# Nanobody variants against phosphoribosylglycinamide formyltransferase

The target is phosphoribosylglycinamide formyltransferase: MVRYSATECRQRLRELCLAQTGASERLSHGEPAWFVTRQFATLADHHHDDRFAFWAAAPEGAQQRWIAADPERFFRPPYVGGRGWIGVYLDVEQDWDDIAEIVGDAHATVTAGRRRASGSGISG

The starting nanobody, numbered sequentially along its chain: QLQLVESGGGLVQAGGSLRLSCTASGSTRSMGWFRQGPGKEREFVAYILRRSGRTYYADSVKGRFTISRDNAKNTLYLQMNSLKSEDTAVYYCAAYTPGPDFGLVWGKGTRVTVSS

Computed backbone of the complex, before any changes:
């Protein structure tokens, strides 16, 4: 595990997010955020707070699993945590293979949600 | 379309060992084991990441259980040693599908009963 500077963390996260198929970047509430039509990740740098993190969409079960595995690296973010999003601290040592998996899963979660919503032909 | 088939459950005496297997019908992202004991909610047991091969365990099983994966066989394993009565549960394999149908898929479960 490695701890990068805030500048390096921002650049590395941006590269991971923009490597996802169809991903774009724009500001959301003053922070970089990444979209594939819908938002799948956002930086959550509370610039005058003690914590530097990002939030990402997450598939069923992932929030609970990551937090149970290591609550010092992973948390339930405010606002979107009830929807199963995962928070990831960047002001601690991190395994960037774990972060790459989280970003890939976030993109996949949002992409699959679009397909399911548009293709719901099931009665009942 | 991804299917997960668990095997290896059964009755075992406390202190014994048991090995669970889960064969996937196709490619998966990361995989893991969950369990549901009598009167309890389903809980995380162990997980293995697809990329790094890094493993994670619930505190209750650390040092006793080992998760592993054979990518060539699309098979996930759980080696369970030093079994206790509190390990009695239905054990579920779980995996995320790759591609546009991304989602969590569960196996049917395999029952493990630990007797005294």

Every structure and outcome here comes from a computational prediction, not from an assay.

## Design 1: S30R

S30R, in the binder's CDR1, is predicted to be very harmful relative to the starting sequence. The serine hydrogen bonds to target E101, whereas the arginine variant cannot be placed reliably on the target. Arginine would complement the glutamate's charge, so its much greater length is the likelier problem. The start remains the parent sequence.

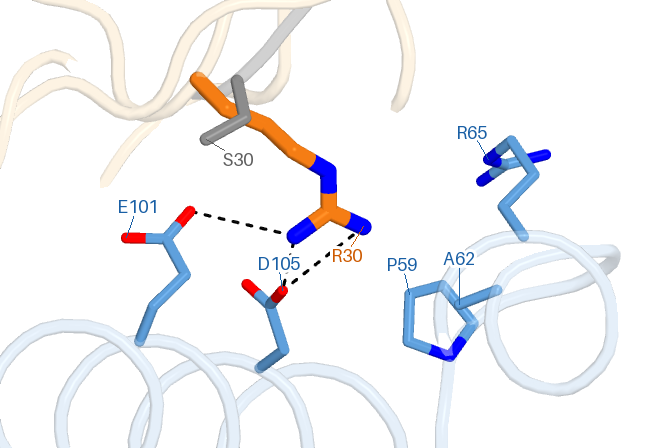
S30R near target P59, A62, R65, E101 and D105, with the old side chain in gray, the new one in orange and target residues in blue. Throughout, dashed lines are the polar contacts of just the one model drawn; the text goes by what most predictions agree on, which may be fewer bonds.

## Design 2: G103R

With G103R in CDR3, the nanobody is expected to be a stronger binder, and this becomes the parent sequence. The glycine only grazes target R116, and the arginine puts a like charge near it, which would normally repel. Binder P100 now rests against target R115 but loses its backbone hydrogen bond to it. Binder R29 loses its salt bridge with target D105, and binder L49 its contact with target D98. These changes do not readily explain the gain.

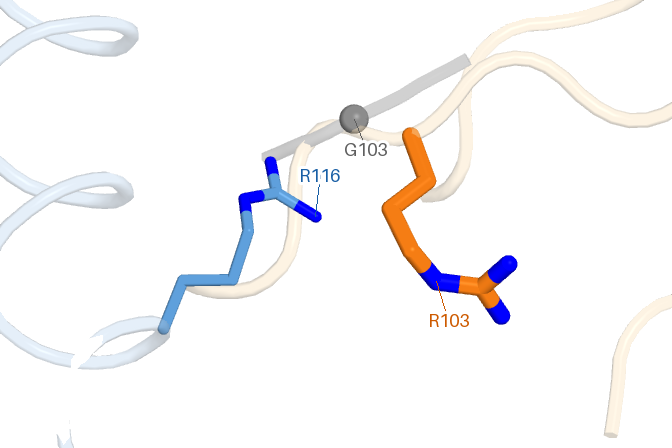
G103R beside target R116.

## Design 3: Y47D

The predicted effect of Y47D, at the start of CDR2, is strongly negative. The tyrosine lies against target R65 and hydrogen bonds to it, and with aspartate no dependable complex emerges. Although aspartate can pair with arginine, it probably lacks the reach and broad surface that the ring supplies here. Y47 stays.

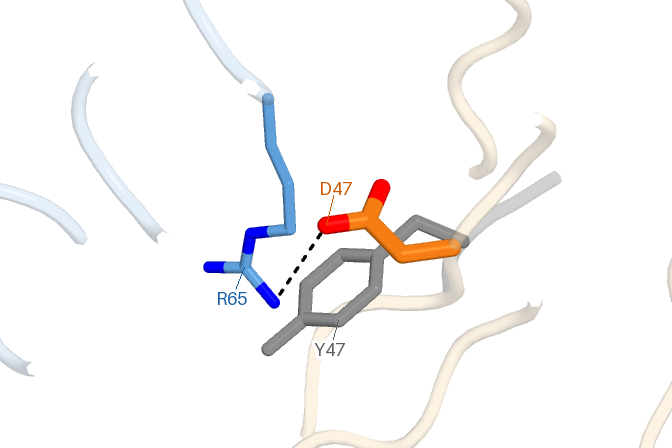
Y47D with target R65.

## Design 4: L104N

L104N, late in CDR3, is expected to give a much weaker binder and is set aside. The leucine makes only glancing contact with target E60 in the parent sequence, yet asparagine leaves the binding mode uncertain. So light a contact hardly accounts for the loss. One possibility is that the hydrophobic side chain also supports the loop's shape.

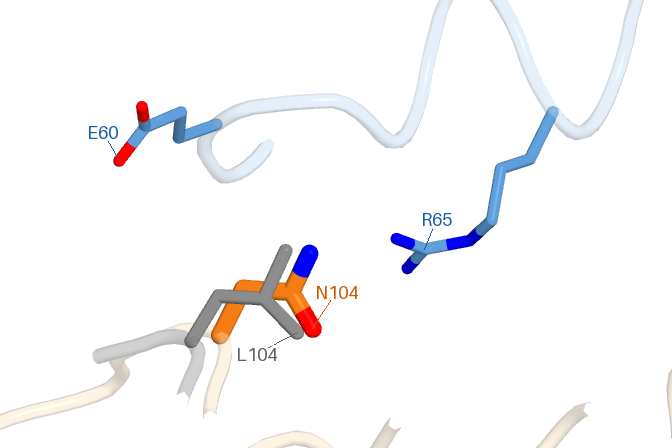
L104N near target E60 and R65.

## Design 5: R103D

Reversing a CDR3 charge with R103D is predicted to be very harmful. The parent's arginine sits close to target R116, so an acid might seem the better partner, but the variant has no well-defined position on the target. Since arginine outperforms both glycine and aspartate, simple charge pairing with target R116 does not describe this site. The binder keeps R103.

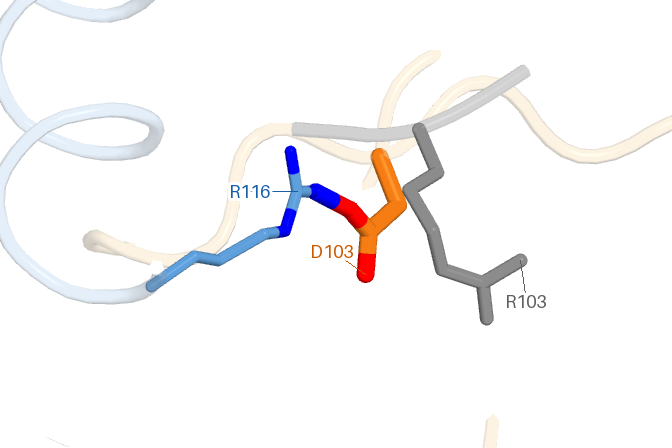
R103D beside target R116.

## Design 6: R29Y

R29Y in CDR1 has a strongly negative predicted effect and is not kept. In this parent sequence, the arginine merely brushes target A108, while the tyrosine variant yields no trustworthy arrangement of the two chains. That contact explains little, though removing a positive charge near the acidic target residues E101 and D105 may contribute.

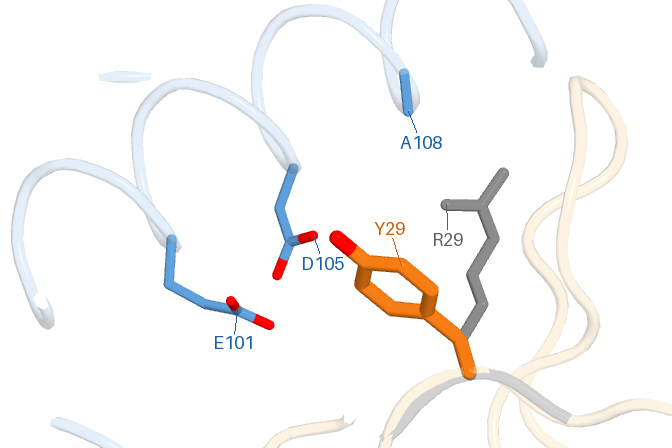
R29Y laid onto the parent's pose, with target E101, D105 and A108.

## Design 7: R50A

The CDR2 mutation R50A is predicted to be helpful and joins G103R in the parent sequence. The arginine scarcely meets target E101, whereas alanine hydrogen bonds to it through the backbone. A small side chain plausibly lets the main chain approach the glutamate. Elsewhere, binder R29 regains its salt bridge with target D105, while the hydrogen bonds from binder S30 to target E101 and from binder Y47 to target R65 disappear.

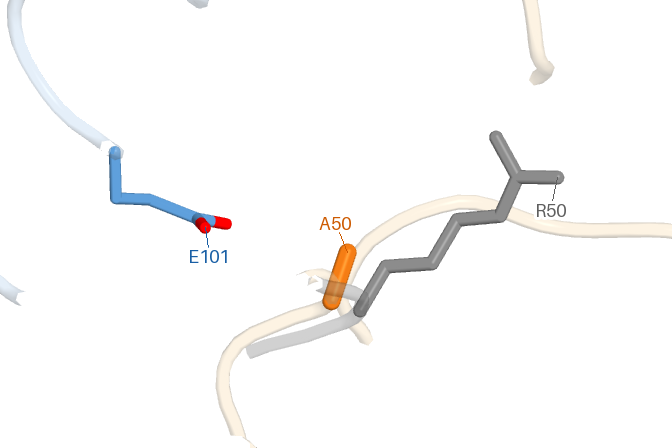
R50A with target E101.

## Design 8: L104Q

The L104Q variant is expected to be a weaker binder, so leucine stays. Binder L104 now sits against target E60, and glutamine keeps only a trace of that contact. The hydrogen bond from binder S30 to target E101 returns without making up the difference. Together with L104N, this suggests that the position needs nonpolar surface that neither amide provides.

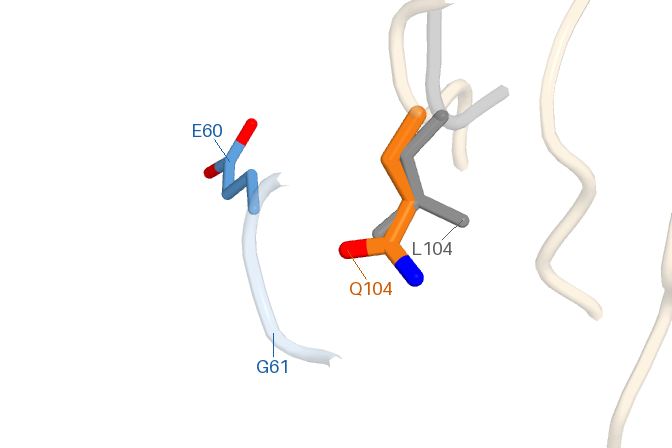
L104Q near target E60 and G61.

## Design 9: S52H

For S52H in CDR2, the predicted effect is negative. Both serine and histidine lie against target D97, and no other contact changes, so the contacts leave the result unexplained. The larger ring may simply be harder to accommodate in this loop. The parent sequence retains serine.

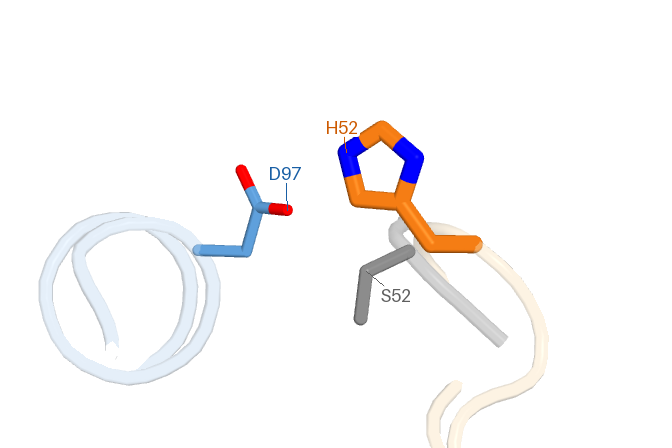
S52H beside target D97.

## Design 10: Y96V

Y96V, at the beginning of CDR3, is predicted to be very harmful and is dropped. The tyrosine presses against target P59 and hydrogen bonds to the backbone of target E60. With valine, the complex can no longer be modelled with confidence. Aromatic rings pair well with proline, and a short, branched side chain probably reproduces neither interaction.

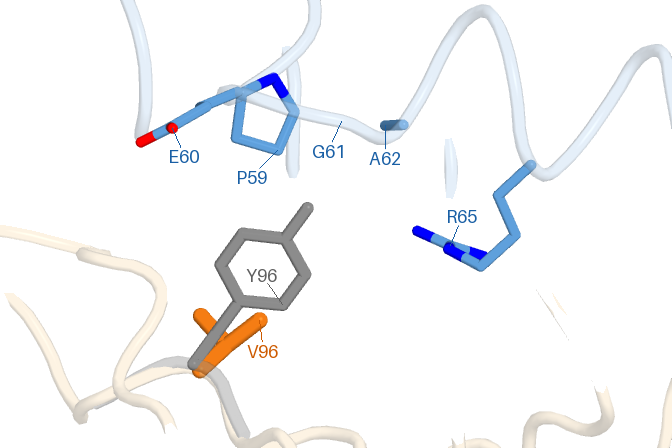
Y96V laid onto the parent's pose, with target P59, E60, G61, A62 and R65.

## Design 11: R54W

A much weaker binder is expected from R54W in CDR2. Despite lying near the like charge of target R73, the arginine rests on target D95 and forms salt bridges with both D95 and D98. The tryptophan variant has no reliable placement. A bulky neutral ring cannot form those ion pairs, which likely accounts for much of the loss. R54 is retained.

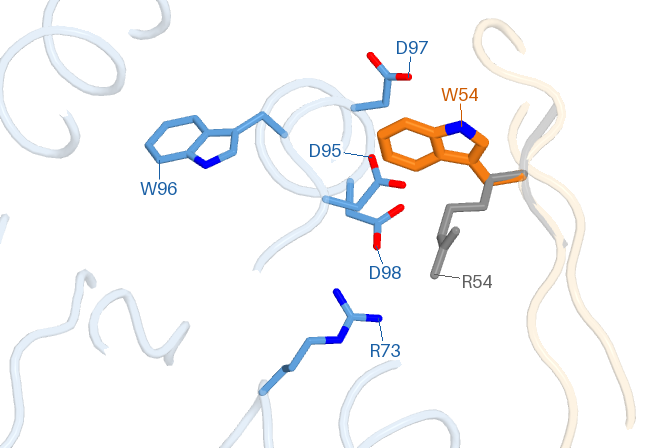
R54W overlaid on the parent's pose, with target R73 and D95 through D98.

## Design 12: Y96F

The predicted effect of Y96F is strongly negative, and tyrosine stays. Phenylalanine keeps the ring that meets target P59 but lacks the hydroxyl available to bond with the backbone of target E60. Even this small deletion leaves the binding mode unresolved. The inference is that the hydrogen bond matters and that an aromatic ring alone is insufficient.

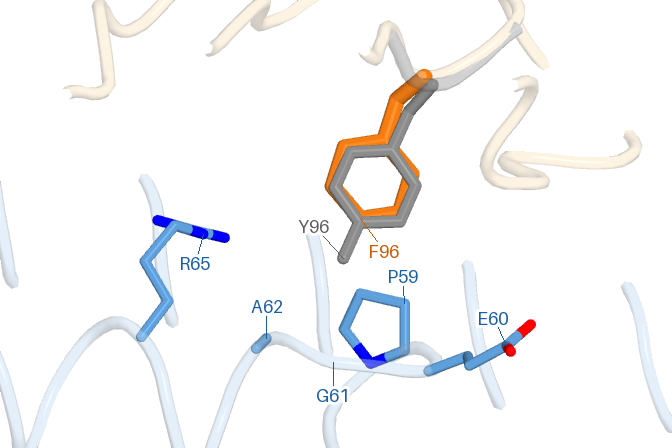
Y96F superimposed on the parent's pose, near target P59 through A62 and R65.

## Design 13: R29G

R29G is predicted to be harmful and is not carried forward. The arginine's salt bridge with target D105 disappears, and glycine makes no lasting contact in its place. The backbone hydrogen bond from binder A50 to target E101 is also lost. Beyond supplying a charge, the arginine may therefore help hold the neighboring CDR2 against the target helix.

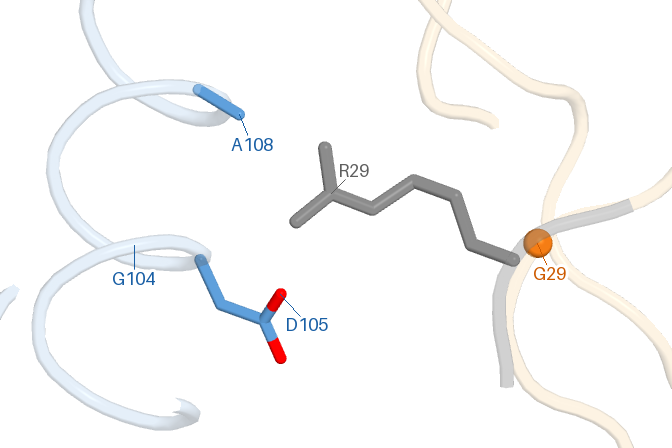
R29G with target G104, D105 and A108.

## Design 14: Y56I

Y56I, at the far end of CDR2, has a positive predicted effect and enters the parent sequence alongside R50A and G103R. The tyrosine contacts target W66, A69 and D98 and hydrogen bonds to D98, while isoleucine keeps only the contact with W66. Fewer interactions do not by themselves explain a gain. A compact hydrophobic side chain may fit the tryptophan well while leaving the surrounding residues more room to settle.

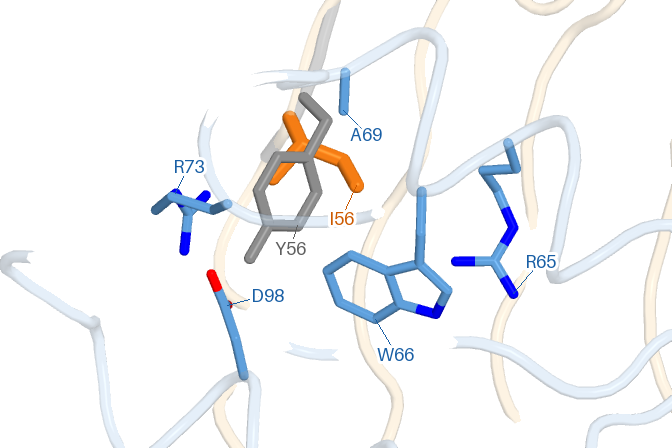
Y56I among target R65, W66, A69, R73 and D98.

## Design 15: A50R

Restoring arginine with A50R is expected to make a much weaker binder. The alanine's backbone hydrogen bond to target E101 gives way to a marginal contact. Binder R51 also loses its backbone hydrogen bond to E101, and binder L49 no longer rests on target D98. This agrees with design 7 and suggests that a long side chain here disturbs the seating of the adjacent loop residues. A50 stays.

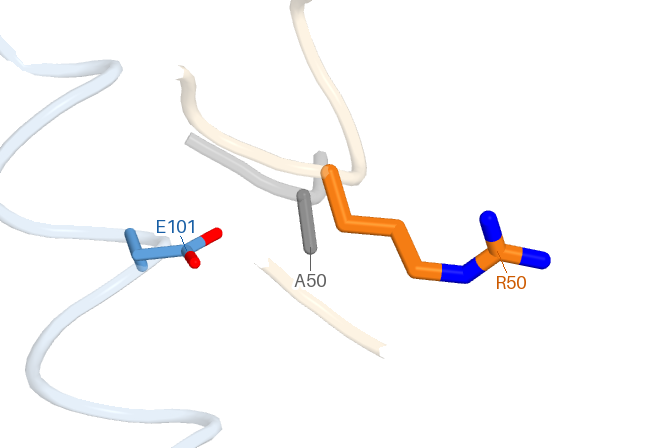
A50R beside target E101.

## Design 16: R54H

R54H is predicted to be harmful, leaving the parent sequence unchanged. Arginine lies against target D95 and D98 and forms salt bridges with both, whereas histidine offers just a hydrogen bond to D98. Being shorter and mostly uncharged at neutral pH, histidine is probably a poorer match for this acidic pair, consistent with the result for tryptophan.

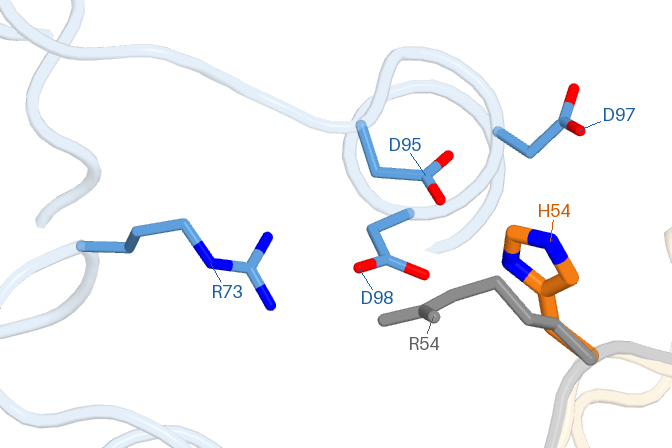
R54H with target R73, D95, D97 and D98.

## Design 17: Y96R

With Y96R, the nanobody is expected to be a far weaker binder, and the mutation is rejected. In place of the tyrosine's contact with target P59 and its bond to the backbone of target E60, there is no credible model of the complex. Arginine can donate hydrogen bonds, but it apparently cannot replace a hydroxyl held in position by a rigid ring.

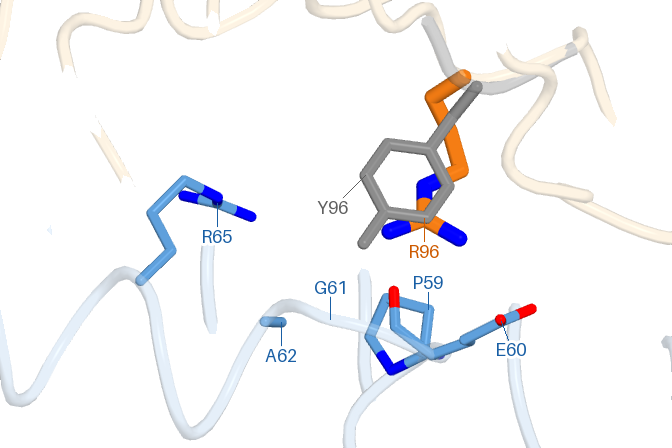
Y96R laid onto the parent's pose, with target P59 through A62 and R65.

## Design 18: R29Y

On a parent sequence that now includes R50A and Y56I, R29Y has a negative predicted effect and is not adopted. The salt bridge with target D105 becomes a hydrogen bond. Binder S52 gains a backbone hydrogen bond to target E101 but leaves target D97, binder I56 gains contact with target R65, and binder L49 loses target D98. The penalty is milder than in design 6, suggesting that the surrounding sequence matters, but both comparisons favor arginine.

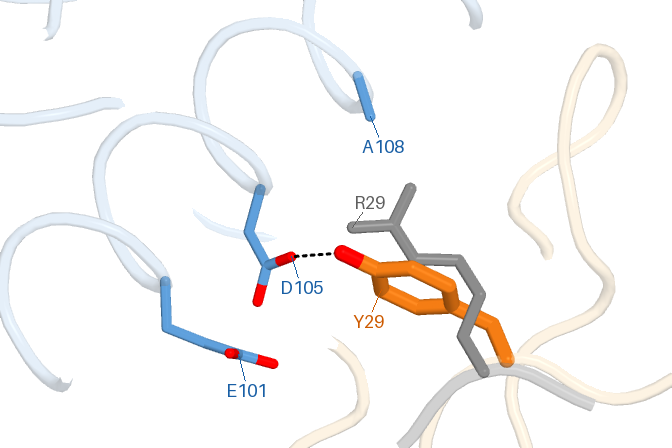
R29Y near target E101, D105 and A108.

## The sequence with R50A, Y56I and G103R

The best overall is design 14, which carries these three mutations and is expected to be a much stronger binder than the start. Its interface is predicted with confidence.

Its sequence is: QLQLVESGGGLVQAGGSLRLSCTASGSTRSMGWFRQGPGKEREFVAYILARSGRTIYADSVKGRFTISRDNAKNTLYLQMNSLKSEDTAVYYCAAYTPGPDFRLVWGKGTRVTVSS

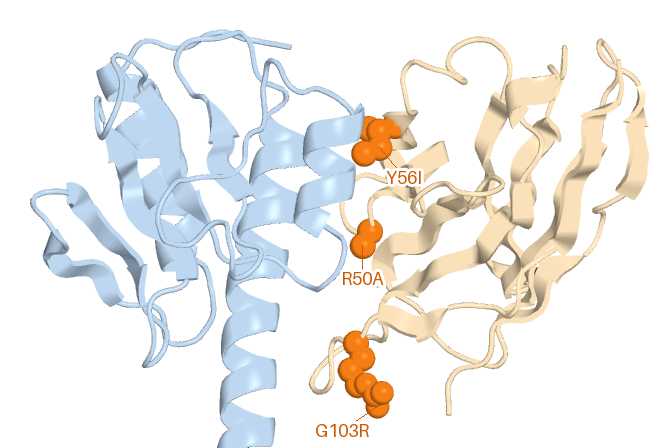
The whole final complex, with the target in pale blue, the binder in pale orange and the side chains changed by R50A, Y56I and G103R as orange spheres.

## What the predictions favor against this target

Along the target's acidic stretch from D95 to D105, the predictions favor positive charge at specific places: binder R54 against target D95 and D98, and binder R29 against target D105. The neutral replacements tried at both positions fare worse. Arginine is disfavored, however, at binder positions 30 and 50, as is histidine at 52. Small side chains are preferred at all three, and alanine at 50 appears to let the backbone of binder A50 and R51 reach target E101.

Against the target helix carrying R65 and W66, the models favor aromatic and hydrophobic surface: tyrosine over aspartate at binder position 47, and isoleucine over tyrosine at 56. Binder F44 and L49 also contact this helix, though neither is varied.

At the target's P59 and E60 loop, binder position 96 calls for tyrosine, with valine, arginine and even phenylalanine predicted to be very harmful. Position 104 prefers leucine to polar amides. Binder F102 spans target P59, D105, A108 and T109, while binder P100 and D101 meet target R115 and R116, respectively, but their tolerance for mutation is untested. At binder position 103, the predictions favor arginine and strongly disfavor aspartate despite the nearby target R116, so avoid choosing a side chain from the nearest target charge alone.